The binder, an antibody Fv, covered a surface of the phage PhiH1 repressor protein made of its N-terminal loop and neighbouring helices and loops, where tyrosines lay among charged side chains. All structures and binding effects described here came from computation rather than measurement.

Target sequence: MVERVRWMAPVDYEIMLFFDEHPILVSPRVLGANIDYDRQYVSKRCRTLSDAGLLTAVDTGLYQLTDTGRTYLEGDLDVSELEPED

Starting design: VH: EVQLVQSGAEVKKPGESLKISCKGSGYTFTSYGIGWVRQMPGKGLEWMGIIYPNRSFTRYSPSFQGQVTISADKSITTAYLQWSSLKASDTAMYYCAREGGIRELDYWGQGTLVTVSS VL: DIVMTQTPLSSPVTLGQPASISCRSSQSLLFGYLFTNLSWLQQRPGQPPRLLIYDVSNRASGVPDRFSGSGAGTDFTLKISRVEAEDVGVYYCMQSLQNPYTFGGGTKVEIK

Computed backbone of the complex, before any changes:
């Protein structure tokens, strides 16, 4: 069971689930077309997820899910690692 | 505290234009979608659409596509709902609501009553 | 569109007695294997809707524990264990799995 993270938007789960189901490298443009979100919005969220360690940039504009990202989706990650300390 | 404050009630005639507002405060505005919900007098709730203000991405309910415009100005943390030509059937209460991370509508504006009559 | 069917349409209750509201969706509301996009909203007379429950069973901040949600797949229930005067209003289930988001027809809870 995935635990809610305060800063995550709905598109972030669409992005991560896409990469979990499709272990391929894609650009935000290809990803946006597949999950029906604006390319520029997807690009910004991919950067945010990458900064959090859930995605990694493989080349300019290409992403994939990290082992941490997969662990989060499986409900096995301590989500305090993703939330800022109070 | 998270707050969504809507513009005041409107009384309009058919054919007039209108733009109502929803100002968010107490949170990072660009991190959340703002949806719009219609409630006709004595009726239930209807989804109109949503804007994700970071990139001004909008998604409309098919019933409202082409009937209204949803927009946002992130510099003043405000979302808008807009008609180019009002109809009497647009008479309703309009709510804005913030969409949380798993698509729950977690905070709601106080509502804007729009009355359209000849 | 996903159709949300609520029963009953009206639920008159004696103060301190339980209330139970059913919601059925025309298809599963599971989002992958991650969560279920089913929420419950309360609308008190003359007020905007307020989030009560999300992800089937999670209470929103500030919602008393007399409100509970349960269910899975297409069948969901909201329970109020002991109805209080401030619980009068209309309750809606909502799906946010797919566009357009859709609501149940509402259940009016009132004191008899």
């Amino acid at each position: 069971m995935v635990e809610r993270v305060r800063w995550m938007a709905p598109v972030d789960y669409e992005i991560m689930l896409f990469f979990d189901e499709h272990p391929i490298l894609v650009s935000p443009r290809v990803l946006g077309a597949n999950i029906d979100y604006d390319r520029q919005y997807v690009s910004k969220r991919c950067r945010t997820l990458s900064d959090a360690g859930l995605l990694t940039a493989v080349d300019t504009g290409l992403y994939q899910l990290t082992d941490t990202g997969r662990t989060y989706l499986e409900g096995d990650l301590d989500v305090s690692e993703l939330e800022p300390e109070d | 505290e998270v707050q969504l404050v809507q513009s005041g009630a409107e009384v309009k005639k058919p054919g007039e234009s209108l733009k109502i507002s929803c100002k968010g405060s107490g949170y990072t505005f660009t991190s959340y979608g703002i949806g719009w919900v219609r409630q006709m007098p004595g009726k239930g709730l209807e989804w109109m659409g949503i804007i994700y203000p970071n990139r001004s991405f909008t998604r409309y309910s098919p019933s409202f596509q082409g009937q209204v415009t949803i927009s946002a100005d992130k510099s003043i943390t405000t979302a808008y709902l807009q008609w180019s030509s009002l109809k009497a059937s647009d008479t309703a209460m309009y709510y804005c609501a913030r969409e949380g991370g798993i698509r729950e509508l977690d905070y709601w504006g106080q509502g804007t009553l729009v009355t359209v009559s000849s | 569109d996903i159709v949300m069917t609520q029963t009953p349409l009206s639920s008159p209750v004696t103060l301190g007695q339980p209330a139970s509201i059913s919601c059925r969706s025309s298809q599963s509301l599971l989002f992958g294997y991650l969560f279920t996009n089913l929420s419950w909203l309360q609308q008190r007379p003359g007020q905007p809707p307020r989030l009560l429950i999300y992800d089937v069973s999670n209470r929103a901040s500030g919602v008393p524990d007399r409100f509970s949600g349960s269910g899975a797949g297409t069948d969901f229930t909201l329970k109020i264990s002991r109805v209080e005067a401030e619980d009068v209003g209309v309750y809606y289930c909502m799906q946010s799995l797919q566009n357009p988001y859709t609501f149940g027809g509402g259940t009016k809870v009132e004191i008899k």

Numbering is sequential along each chain. Binder residues are marked VH or VL, and unmarked residues belong to the target. Each candidate was made from, and compared with, the working design, the best up to that point.

## Candidate 1

With VH E99W + VH G101L + VL F31K, predicted affinity fell sharply. In CDR-H3, VH Glu99 had rested against Pro10 and VH Gly101 had grazed the surrounding surface, while VL Phe31 had covered Tyr13, Glu14 and Leu17. No reliable pose emerged; crowding and lost aromatic packing were both plausible causes.

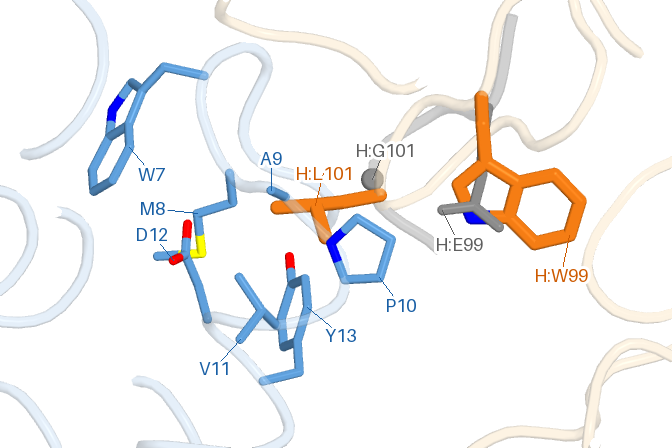
VH E99W + VH G101L laid onto the earlier pose, with old side chains gray, new ones orange, and target residues including Pro10 and Tyr13 blue. Throughout, dashed lines are the polar contacts of just the one model drawn; the discussion ignores those that don't recur across predictions.

## Candidate 2

The VH Y52F + VH F57R + VH E104D variant was predicted to associate far less readily. VH Tyr52 and VH Phe57 of CDR-H2 had shared Tyr37, and VH Glu104 had formed a salt bridge with Arg4. The variant could not be placed confidently, and no single substitution could be blamed.

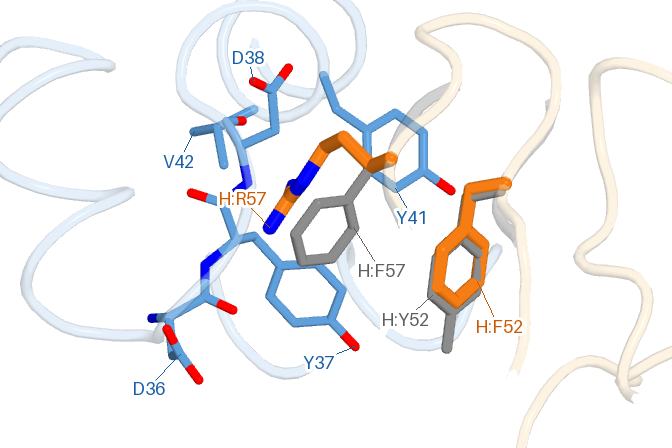
VH Y52F + VH F57R on the earlier pose, near Tyr37, Asp38 and Tyr41.

## Candidate 3

Following VH I102W, modelled binding was much tighter. Isoleucine at this CDR-H3 position had contacted only Tyr13; tryptophan also reached Val2 and Arg4 and hydrogen-bonded to Tyr13. The broad indole apparently outweighed losses elsewhere: the VH Asn54 hydrogen bond to Lys44 and the VH Asp106 salt bridge to Arg4. The substitution was carried forward.

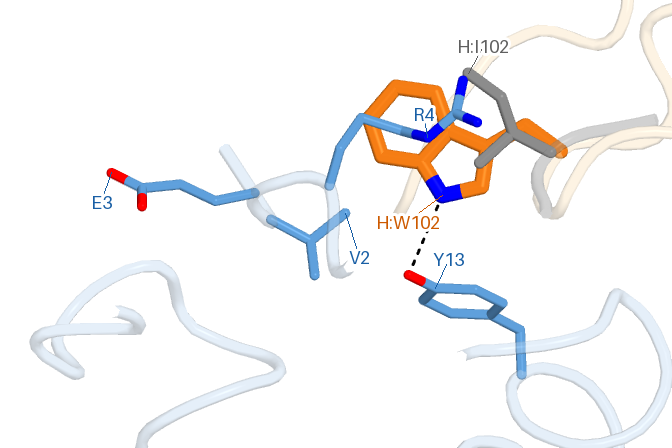
VH I102W beside Val2, Arg4 and Tyr13.

## Candidate 4

Owing to VL F35Y, the predicted interaction was severely undermined. The CDR-L1 phenylalanine had lain against Tyr13. The added hydroxyl may have lacked room or a polar partner, although no dependable pose was available to show this.

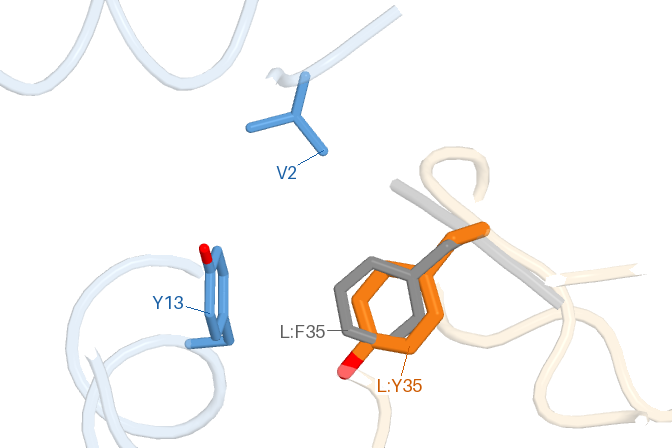
VL F35Y on the earlier pose, near Val2 and Tyr13.

## Candidate 5

With VH W102E, expected affinity dropped steeply. The binding geometry became uncertain. Glutamate presumably could not replace the indole's packing against Val2, Arg4 and Tyr13, despite the arginine's complementary charge.

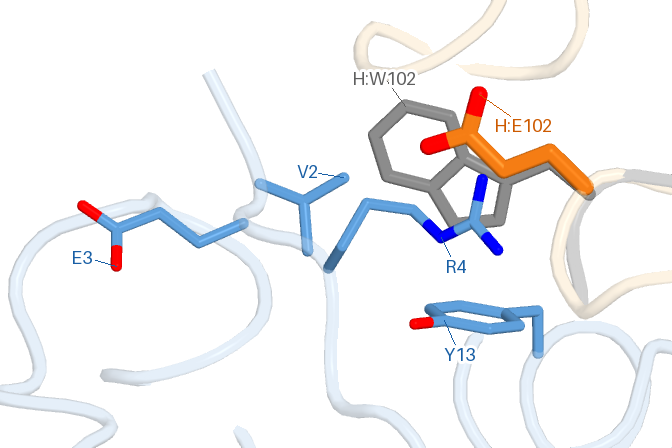
VH W102E on the earlier pose, near Val2, Arg4 and Tyr13.

## Candidate 6

The VH W102L variant was computed to associate much less readily. Leucine kept Tyr13 packing but lost Val2, Arg4 and the hydrogen bond, resembling the original isoleucine. A restored VH Asn54 bond to Lys44 and new CDR-L1 contacts with Val2 did not compensate, suggesting that the position needed more than hydrophobicity.

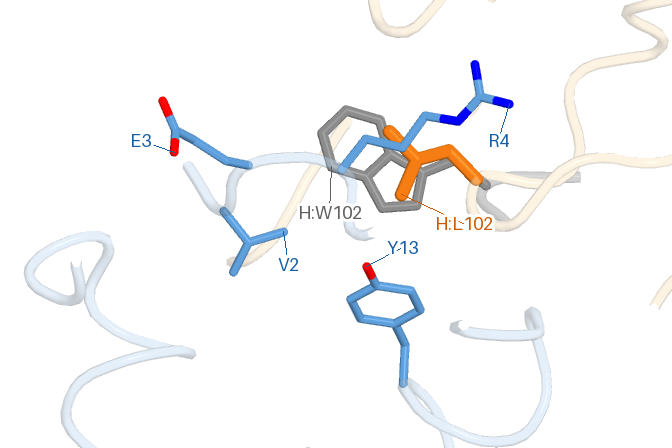
VH W102L beside Val2, Arg4 and Tyr13.

## Candidate 7

After VH R103F, predicted binding was far weaker. In the working design, this CDR-H3 arginine lay against Pro10, formed a salt bridge with Glu14 and hydrogen-bonded to Tyr37. Phenylalanine could supply neither polar interaction, a likely reason that no credible complex was obtained.

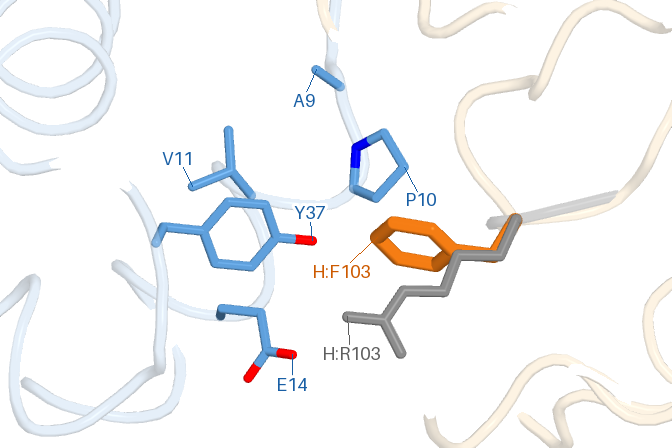
VH R103F on the earlier pose, near Pro10, Glu14 and Tyr37.

## Candidate 8

VH R103M greatly weakened the modelled interaction. The pose was again unresolved. Methionine is long and flexible like arginine but uncharged, which strengthened the inference that the guanidinium contacts with Glu14 and Tyr37 mattered.

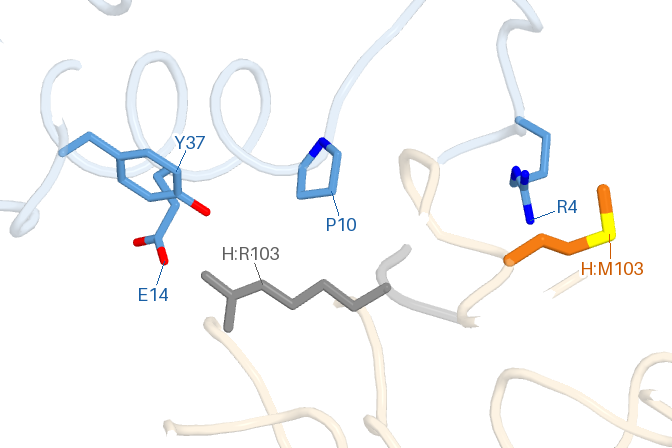
VH R103M on the earlier pose, near Pro10, Glu14 and Tyr37.

## Candidate 9

With VL Y54W, computed affinity decreased. Both tyrosine and tryptophan at this framework position packed against Arg4, so the contacts did not explain the decline.

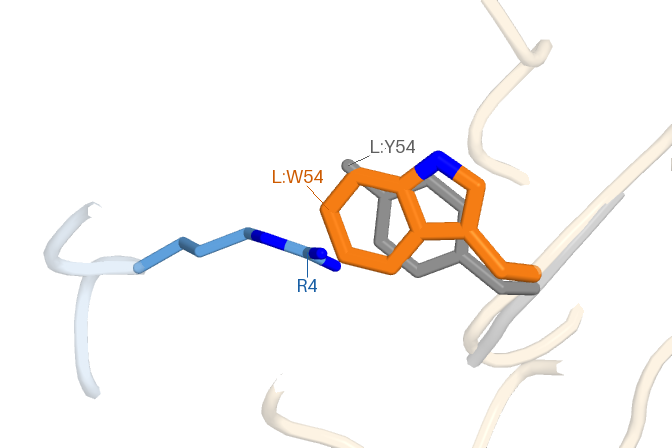
VL Y54W beside Arg4.

## Candidate 10

The VH W102D variant was expected to associate far less readily. Like the glutamate variant, it found no well-defined pose. A short carboxylate seemed ill suited to spanning Val2, Arg4 and Tyr13 as tryptophan had.

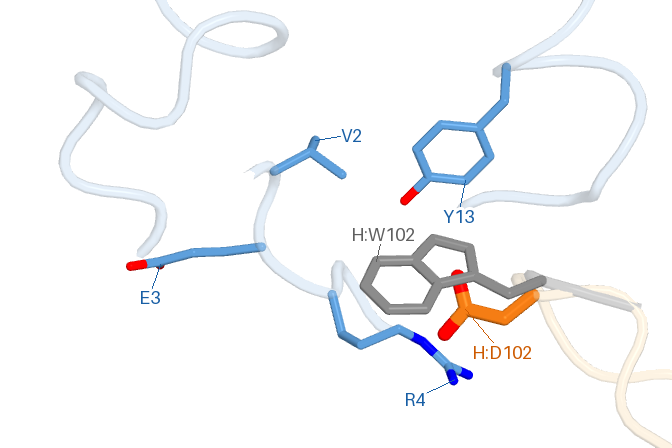
VH W102D on the earlier pose, near Val2, Arg4 and Tyr13.

## Candidate 11

Following VH F57L, modelled binding was much weaker. Phenylalanine had rested on Tyr37 and Asp38. Branched leucine may have been a poor replacement for that flat ring, but its own contacts could not be established.

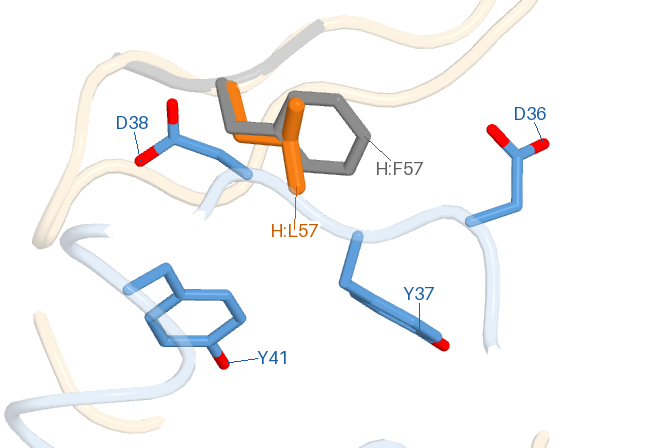
VH F57L on the earlier pose, near Tyr37 and Asp38.

## Candidate 12

Owing to VH Y52I + VH F57N + VL L34Y, the predicted interaction was heavily impaired. The VH substitutions removed rings from the Tyr37 and Tyr41 patch, while the VL substitution enlarged a leucine seated among Val2, Tyr13 and Leu73. No trustworthy pose resulted, and the individual effects could not be separated.

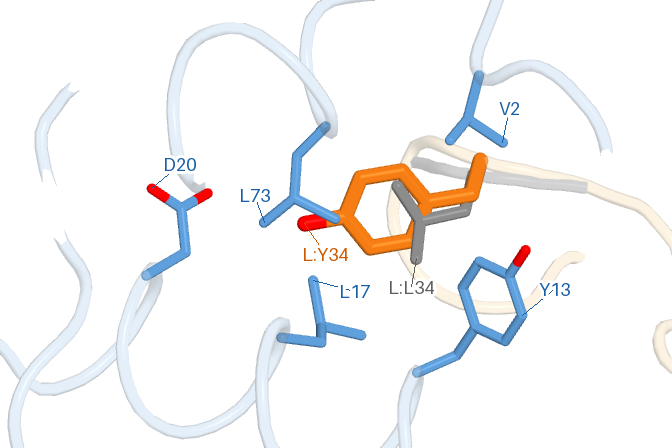
VL L34Y on the earlier pose, near Val2, Tyr13, Leu17 and Leu73.

## Candidate 13

With VH F57Y, expected affinity fell greatly. Tyrosine preserved the packing against Tyr37 and Asp38 and added a hydrogen bond to the Asp36 backbone, while VH Asn54 lost contact with Tyr41. These modest changes did not account for so large a decline.

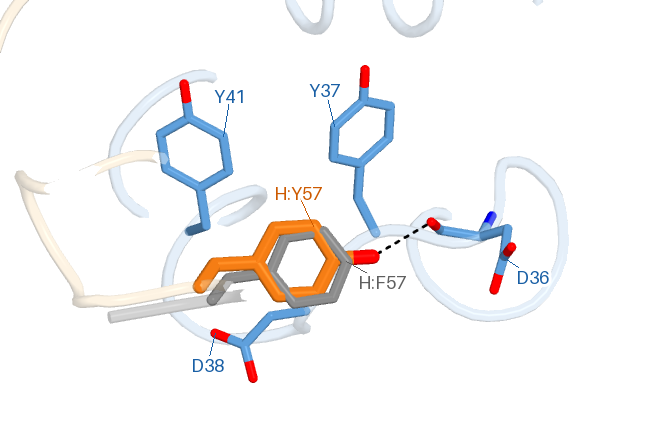
VH F57Y beside Asp36, Tyr37 and Asp38.

## Candidate 14

The VH N54E variant was predicted to associate more readily. The CDR-H2 asparagine had leaned on Tyr41 and Lys44; glutamate kept the Lys44 packing and formed salt bridges with Lys44 and Arg45. Charge complementarity probably outweighed the loss of its Tyr41 contact and of VH Arg55 packing against Gln40. This became the working design.

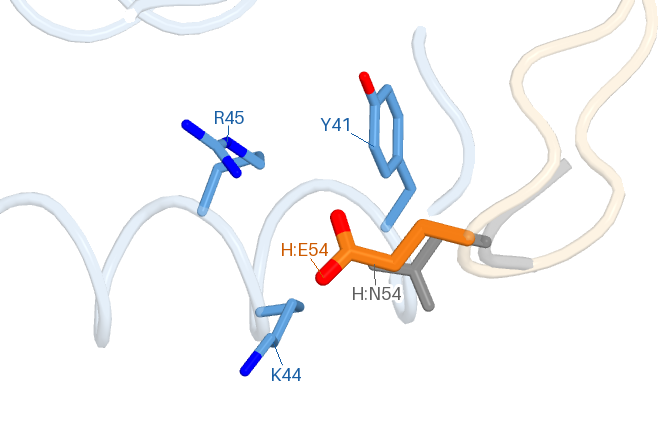
VH N54E beside Tyr41, Lys44 and Arg45.

## Candidate 15

After VH S31R + VH R55V + VH R59S, computed binding was tighter. In CDR-H1, VH Ser31 had only brushed Ala9, whereas arginine lay against Trp7. In CDR-H2, VH Val55 retained the Tyr41 contact, and VH Ser59 gave up Tyr37 packing and a hydrogen bond to the Asp36 backbone. The new packing or reduced positive charge near Lys44 may have helped, but neither was isolated. All three substitutions were kept.

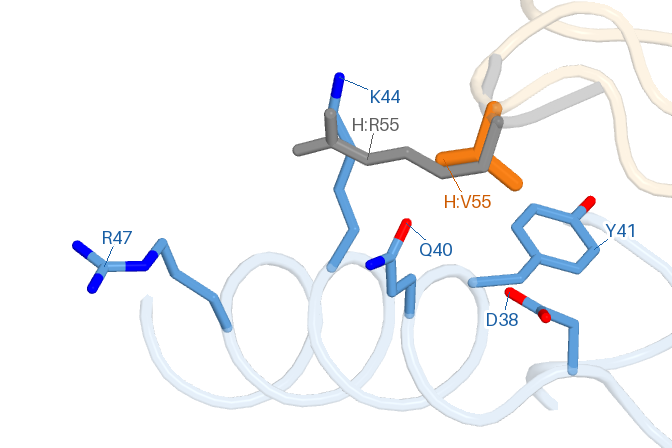
VH R55V beside Gln40, Tyr41 and Lys44.

## Candidate 16

VH E54D + VH G100Y + VL F31G severely undermined the modelled interaction. Together they shortened the acid paired with Arg45, added bulk where glycine had skimmed Arg4 and Pro10, and removed the ring covering Tyr13, Glu14 and Leu17. Any of these could have contributed, and the variant had no convincing placement.

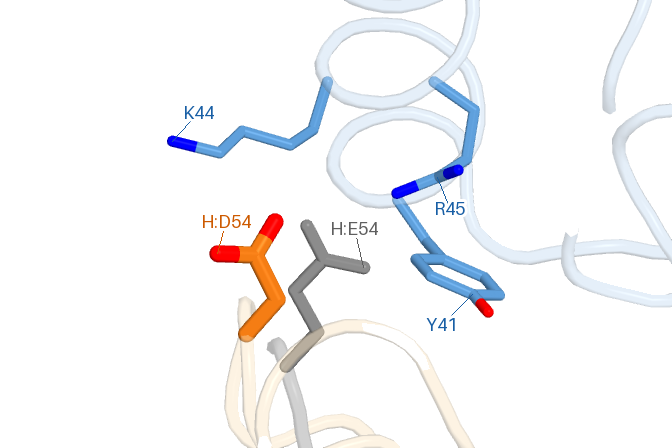
VH E54D on the earlier pose, near Tyr41, Lys44 and Arg45.

## Best design and target preferences

Candidate 15 was best overall and was predicted to bind far better than the starting design. It carried VH S31R + VH N54E + VH R55V + VH R59S + VH I102W.

Final design: VH: EVQLVQSGAEVKKPGESLKISCKGSGYTFTRYGIGWVRQMPGKGLEWMGIIYPEVSFTSYSPSFQGQVTISADKSITTAYLQWSSLKASDTAMYYCAREGGWRELDYWGQGTLVTVSS VL: DIVMTQTPLSSPVTLGQPASISCRSSQSLLFGYLFTNLSWLQQRPGQPPRLLIYDVSNRASGVPDRFSGSGAGTDFTLKISRVEAEDVGVYYCMQSLQNPYTFGGGTKVEIK

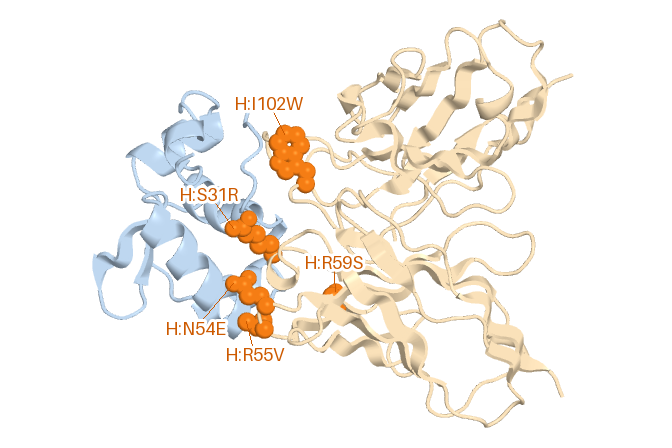
The whole final complex, with the target pale blue, the binder pale orange and side chains that differ from the start as orange spheres.

The predictions favored an interface centred on CDR-H3: tryptophan at VH 102 across Val2, Arg4 and Tyr13, and arginine at VH 103 against Glu14 and Tyr37, with VH Glu104 pairing with Arg4. Alongside, VL Phe31, VL Tyr33, VL Leu34 and VL Phe35 gave aromatic and aliphatic cover to the Tyr13, Leu17 and Leu73 patch. In CDR-H2, the preference was for phenylalanine at VH 57, sharing Tyr37 with VH Tyr52, and for glutamate at VH 54, facing Lys44 and Arg45. VH Arg31, VH Val55 and VH Ser59 were supported only as a set.

The predictions disfavored acidic or aliphatic residues at VH 102, uncharged hydrophobic residues at VH 103, and even conservative exchanges at several aromatic positions: leucine or tyrosine at VH 57, tyrosine at VL 35 and tryptophan at VL 54. Enlarging the CDR-H3 glycines or removing the VL Phe31 ring also appeared best avoided, although those changes were examined only in combinations.